# Reshaping a minibinder for a Pedosphaera parvula response regulator

The target is a response regulator receiver protein from Pedosphaera parvula: MGQQIKVMIMDNCDDDRFLLQRSLRTHPDLKVIGEMDQGDTVLDYLAGKGPFADRARHPIPDVLLVDAVMPQKGAVEILRWLQDHPMPQLTVFVLSGSVFHEECQQLVDMGAKACYEKTGDLDLLNAIVDEIDTFSHTGRFDRSKAPKSFIQGRDARF

The starting design is a minibinder of 77 residues: PTPDERLKRQARYYLRRYKRVFSLLIEAGLDDEEHVQKRLERLERMIRKVKNPAVRAEFLRELEEVKRDYEEMRRRQ

Modelled complex:
């Protein structure tokens, strides 16, 4: 019986959230505890504001999956907030259909664990989710499976 | 990366994805003609902003293919 990893999704595209949720369901150790379409709501959640103060009902996620390119710039705002409000249990992964290498490097430098380009290929999306699952359990990336268009940060220390 | 390079990458992503998404939505009983039309219109507006005329024409041709595939999938319900 594996450890249950709490996952929160932040993406303002209904279709992308749908595809991501389908892929995550194939990994029973990854449990989606919330889906958000606005960065302000995610920040309120992480800060425990209003209804999110009840952490038994609204636990802090272990993994946050964030789209890099959104109308309100979700990933940069969240990572900047985390620099001022460290949450060591939380790992942030960035996934985006229009991100570039330099932008991915910036996000990783700001604290994202990895940044992935979504290419519309469902097999690639599944491989990204497999890698997130592996990292969440082992603290290490399987670099033999790395997609060409992404940047990984440091392995976790256990 | 220029704005036009980002726009082309984004348009290619949506063109590739929508064929698969529409199939899955129909199978799940979640498709809605107004929803699909809004997405196709948004994608067309994005493609028409692409500056390179040859790339824009190719993307518009691919968009027509996506529309035809969607209509075919609906007829098979």

The site on the target has an acidic patch at D14, D15 and D16, followed on the same helix by hydrophobic F18 and L19 and basic R22. Nearby lie a loop running from G97 to F100 and a stretch from E117 to L122. The binder lays its first helix across this surface, while its second helix approaches the acidic patch.

All structures and outcomes described here come from computation, and none has been measured. Each mutant is built on the parent sequence, meaning the best design so far, and judged against it. Replacements are always in the binder.

## The first helix and the target loops

The predicted change in binding for Q10N with Y18H is a decrease. In the parent, binder Q10 rests against target S98, and binder Y18 only grazes target D15. Asparagine keeps the amide of glutamine on a shorter arm, and histidine offers a smaller ring than tyrosine, so lost reach is a possible cause. The mutant cannot be placed reliably on the target, however, and neither replacement can be singled out. Both are dropped.

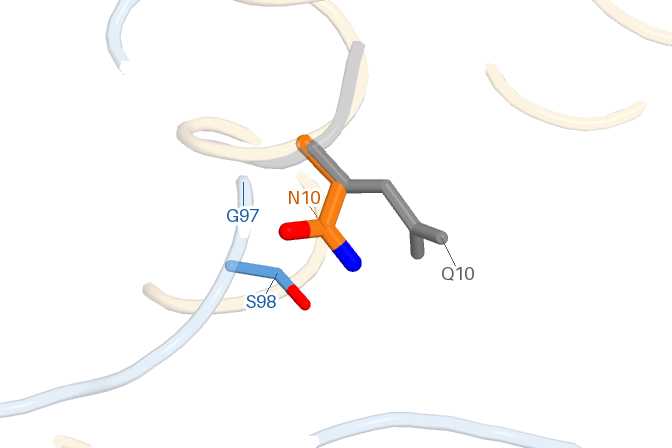
Q10N near target G97 and S98, with the mutant overlaid on the parent's pose, the old side chain in gray, the new one in orange and target residues in blue. Each close-up shows one of several predicted models, with close polar atoms joined by dashes; the text follows the consensus of the predictions, so the two can differ.

Checked in silico, R6A with R17N looks like a downgrade. Binder R6 hydrogen-bonds to the backbone of target S98, lies against F100 and forms a salt bridge with E103. Binder R17 pairs with target D16 and touches L19. Alanine can supply none of the polar interactions of R6, and asparagine is short and uncharged. With no dependable model of the new complex, the share of each replacement is unknown, and the parent sequence stays.

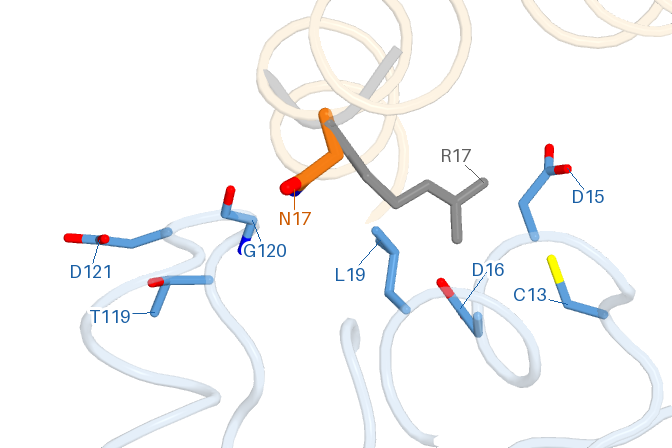
R17N overlaid on the parent's pose, with target D15, D16, L19 and G120 among the surrounding residues.

The mutant carrying Y13S and R16H is predicted to bind the target less well. Binder Y13 spreads its ring over target G97, K118, T119 and G120 and hydrogen-bonds to D16. One helical turn along, binder R16 contacts target T119 and G120 and bonds to the T119 backbone. Smaller side chains may leave this loop poorly covered, although the mutant's position is too uncertain to show it. Neither is kept.

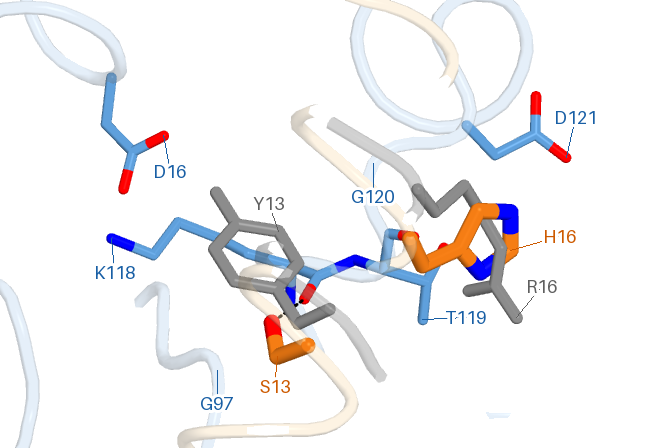
Y13S and R16H beside target D16, G97 and the stretch from K118 to D121.

For Y13S alone, the computed consequence for complex formation is a loss. Again no trustworthy pose emerges, but this mutant shows that the tyrosine replacement is enough to do harm. Glycines such as target G97 and G120 leave backbone exposed, which suits a flat aromatic ring. Serine retains a hydroxyl, yet is probably too short to cover that surface or reach target D16. Y13 stays in the binder.

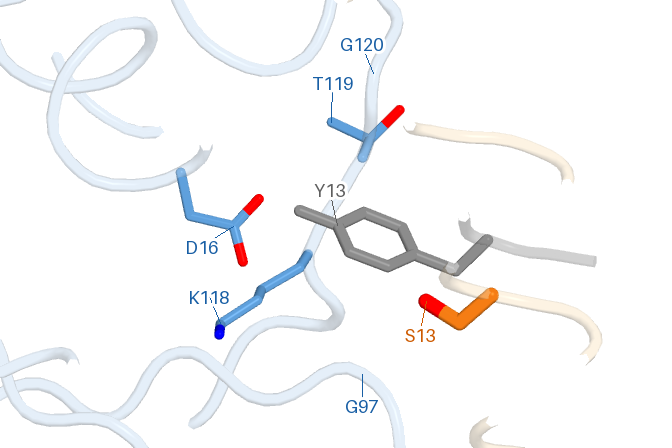
Y13S with target D16, G97, K118, T119 and G120.

## Along the target helix

Next to the parent sequence, the mutant with L25N and R39K is expected to bind more weakly. Binder L25 just brushes target D15, while R39, on the binder's second helix, forms a salt bridge with that aspartate. Lysine preserves the charge but lacks the broad hydrogen-bonding head of arginine, and asparagine makes position 25 polar. Either could matter, and the modelled complex is too uncertain to decide. The pair is discarded.

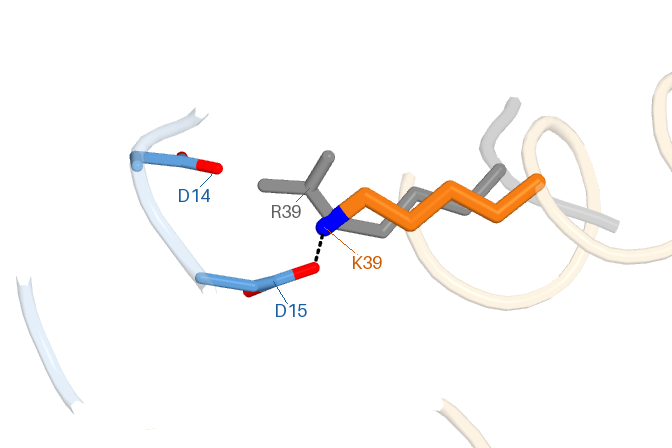
R39K beside target D14 and D15.

Should R20L be adopted, the target is predicted to be held far more tightly. Binder R20 touches target L122, whereas leucine nestles against both L19 and L122. The likely explanation is that a surface made of leucines prefers a compact hydrocarbon to a long, charged side chain that is costly to withdraw from water. As the only replacement in this mutant, R20L earns the credit, and it enters the parent sequence.

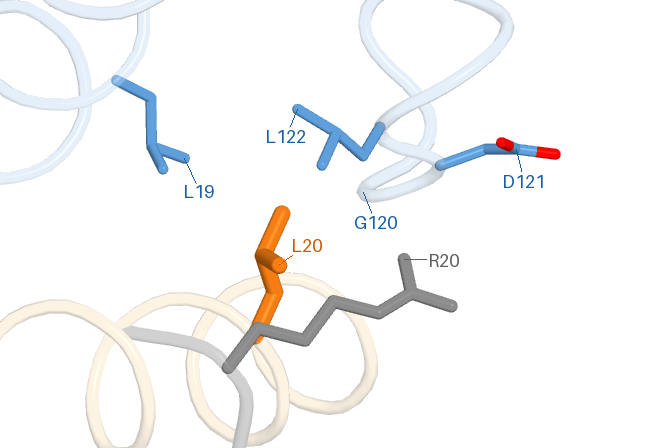
R20L with target L19, G120, D121 and L122.

For P1W with L24Q, the predicted change in binding is a large decrease. Binder P1 sits against target F100, and binder L24 now lies against target F18 and R22. Glutamine brings a polar amide to a largely hydrophobic contact, while tryptophan adds considerable bulk at the start of the chain. Both are plausible causes, but the mutant has no reliable placement to inspect, and it is set aside.

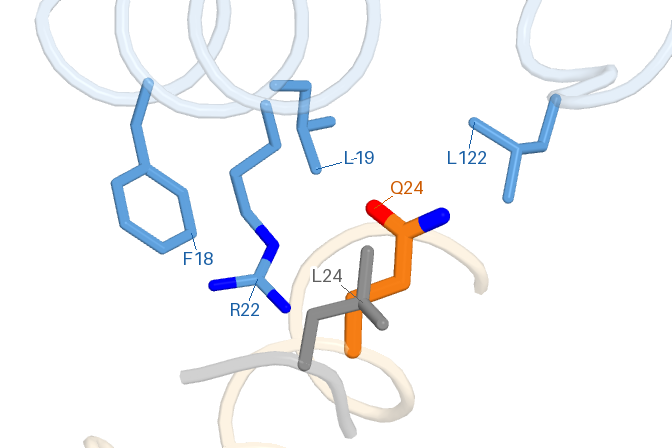
L24Q among target F18, L19, R22 and L122.

## Around the acidic patch

Tested in silico, Y13F with R16K looks like a step down. Phenylalanine still covers target G97, K118 and T119, but loses G120 and D16, having no hydroxyl for the hydrogen bond. Binder R16 touches target T119 and G120, whereas lysine reaches only G120. Each apparently conservative replacement thus thins the interface, and either may contribute to the result. The parent keeps its tyrosine and arginine.

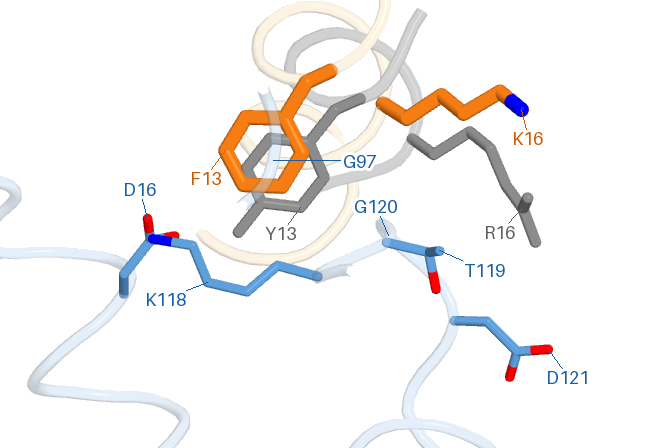
Y13F and R16K beside target D16, G97 and residues K118 to D121.

The mutant with L25S and R39F probably binds worse, according to the prediction. In the current parent, binder L25 leans on target F18 and binder R39 pairs with target D15. Neither new residue keeps a lasting contact. Serine seems too small to reach the aromatic ring, and phenylalanine has no charge to offer an aspartate. The two losses cannot be weighed separately, and neither replacement is retained.

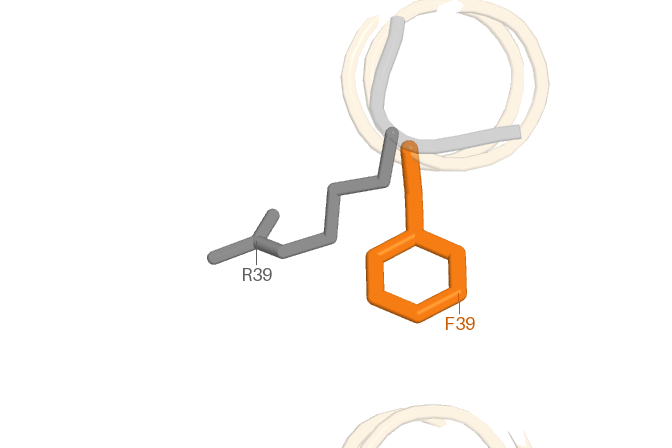
R39F with the parent binder overlaid on the mutant's pose and no target residue near enough to draw.

## The contacts at target F100 and F18

R9K with K49S makes no clear difference to computed complex formation. Lysine at binder position 9 preserves the salt bridge to target E117 and the contacts with S98 and F100, and it also touches V99. Position 49, on the binder's second helix, has no persistent contact in either form. An added contact evidently does not guarantee a better design, and the parent sequence is unchanged.

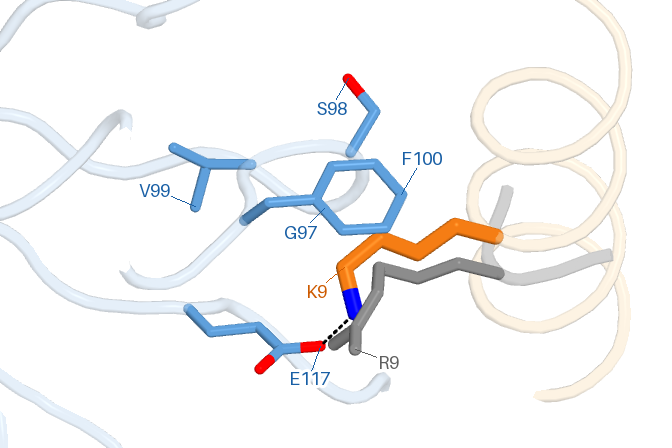
R9K with target E117 and the loop from G97 to F100.

Compared with the parent sequence, the L25F mutant is predicted to bind about equally well. Leucine and phenylalanine both rest on target F18, and the larger ring finds no further partner. This suggests that the contact has no particular need for aromatic character. L25F is not carried forward.

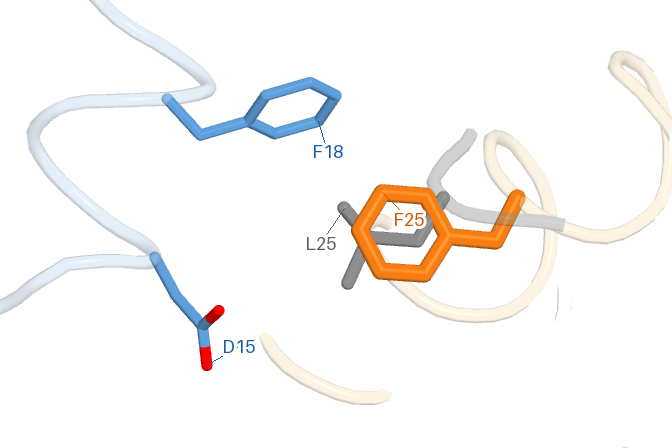
L25F beside target D15 and F18.

With R9K and L25M together, the target is expected to be held more tightly. Binder K9 again adds target V99 while keeping the E117 salt bridge, and methionine takes over the contact with target F18. Its flexible, unbranched chain may fit the ring more comfortably. The earlier neutral result with R9K hints at a role for methionine, but that mutant also carried K49S, and L25M is not tested alone. Both replacements join the parent sequence.

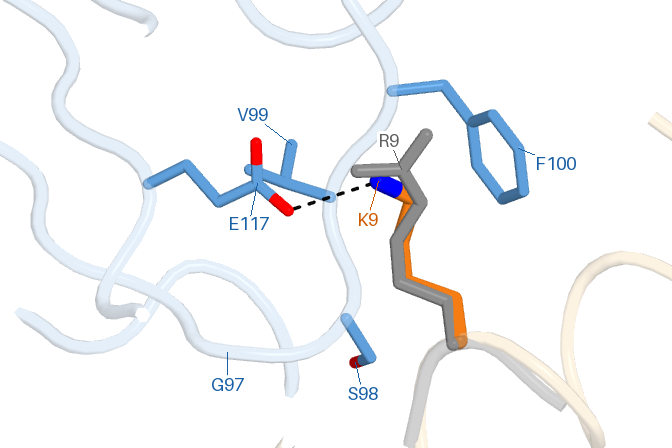
R9K against target S98, V99, F100 and E117.

## The hydrophobic face and the outlying positions

The computed change in binding for P1M with L20A is a steep decrease. Methionine touches target F100 as proline does. Alanine, however, gives up target L19 and L122 and only skims G120. Elsewhere, binder K9 loses its contacts with target S98, V99 and F100, which suggests a wider shift of the helix. Removing the leucine is the likelier cause, given the effect of R20L, though P1M may contribute. Both are rejected.

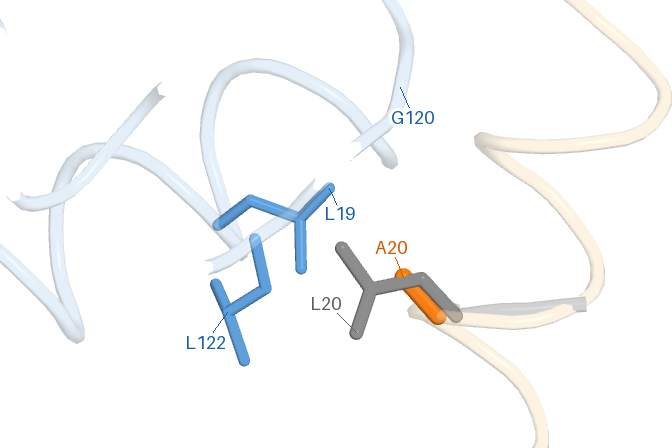
L20A with target L19, G120 and L122.

Checked in silico, P53E looks like a wash. This position lies on the binder's third helix, where neither proline nor glutamate makes a sustained contact with the target. The new charge presumably faces solvent, and the parent keeps its proline.

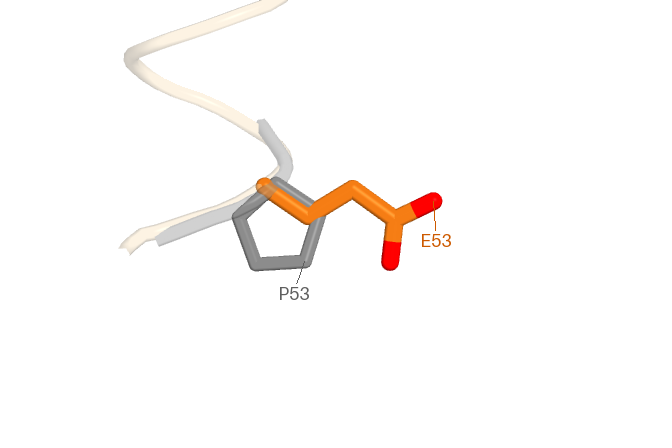
P53E, with no target residue close enough to be shown.

The L24Y mutant is predicted to bind the target worse. Tyrosine retains the contacts with target F18 and R22 and adds L19, but neighbouring binder M25 loses touch with target F18. The bulky ring may be making room at its neighbour's expense, which is why contacts around a replacement deserve inspection too. The binder keeps L24.

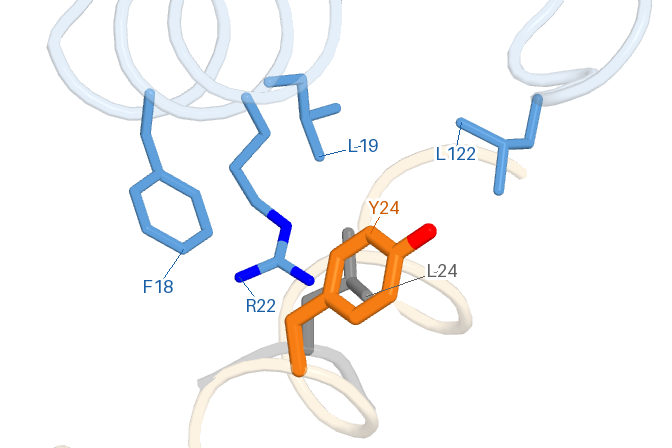
L24Y among target F18, L19, R22 and L122.

For R17I with M25R, the modelled consequence for complex formation is a gain. Binder R17 touches target D15, D16 and L19 and forms a salt bridge with D16. Isoleucine leaves the acidic residues and lies against target L19 and G120, perhaps extending the hydrophobic face next to binder L20. Arginine at position 25 maintains the contact with target F18, as its long chain and flat head allow. Farther away, binder P1 gains target E103 and binder R16 loses target T119. The benefit cannot be assigned to either replacement, but the salt bridge at position 17 is dispensable in this combination. Both enter the parent sequence.

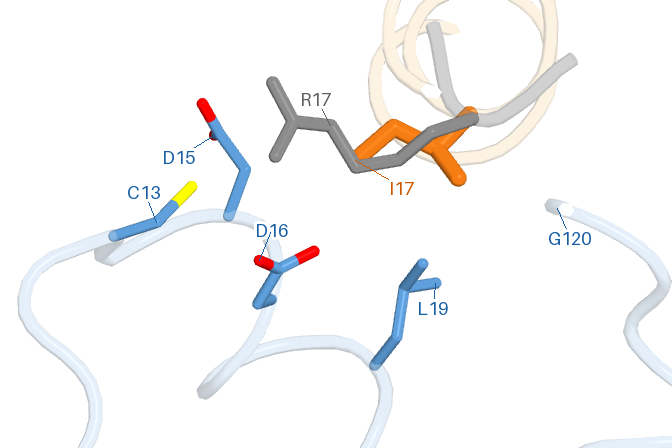
R17I with target C13, D15, D16, L19 and G120.

Next to this parent, the mutant with L24I and N52D is predicted to bind far more weakly. Binder L24 rests on target F18 and R22, while N52 sits in a binder loop with no stable target contact. Isoleucine branches closer to the backbone than leucine and may fit this spot poorly, or the new aspartate may disturb the binder itself. No reliable pose is available to distinguish these ideas, and neither replacement is kept.

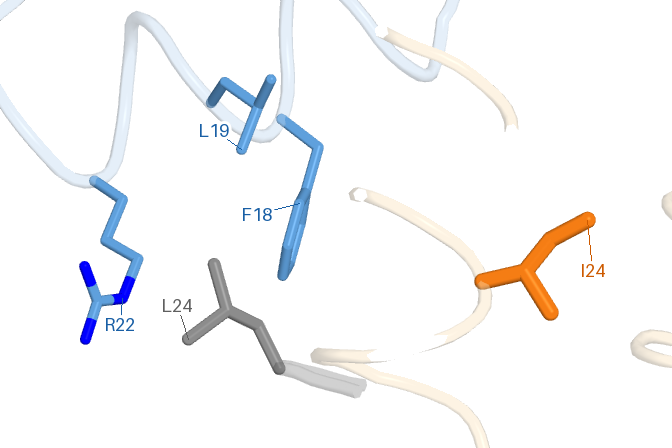
L24I overlaid on the parent's pose, beside target F18, L19 and R22.

## The interface as a whole

The best design overall carries R9K, R17I, R20L and L25R relative to the start: PTPDERLKKQARYYLRIYKLVFSLRIEAGLDDEEHVQKRLERLERMIRKVKNPAVRAEFLRELEEVKRDYEEMRRRQ

It is predicted to bind far better than the starting design, and its interface is modelled with confidence.

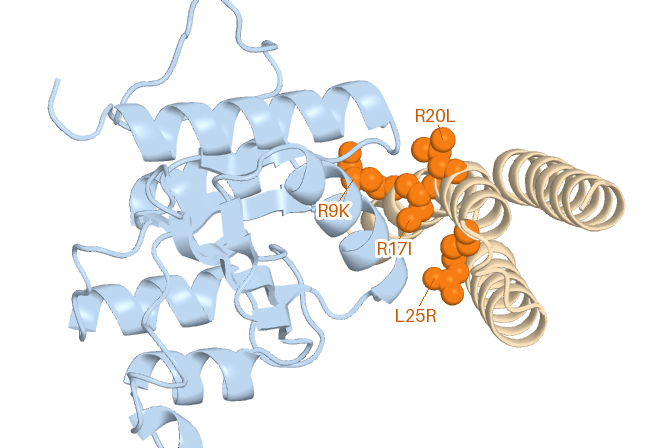
The whole final complex, with the target in pale blue, the binder in pale orange and the side chains that differ from the start as orange spheres.

The predictions favor medium-sized hydrophobic side chains opposite target F18, L19 and L122. Leucine at binder position 20 gives the clearest gain, although its contacts are not among those seen in the final model, so the packing explanation remains tentative. Leucine also fares best at position 24, and isoleucine suits position 17 when paired with R25. Position 25 is more permissive, with leucine, phenylalanine, methionine and arginine all reaching target F18.

Around that face, the predictions favor keeping the polar anchors. Binder Y13 supplies a ring for the target loops and a hydroxyl for target D16. Binder R6 meets target E103, lysine or arginine at binder position 9 meets target E117, and binder R39 meets target D14 and D15 in the final model.

The clearest things to avoid in the binder are serine at position 13 and tyrosine at 24, each unfavorable on its own. Paired replacements also argue, less directly, against alanine at 6 or 20, phenylalanine at 13, glutamine or isoleucine at 24, short polar side chains at 25 and giving up the arginine at 39.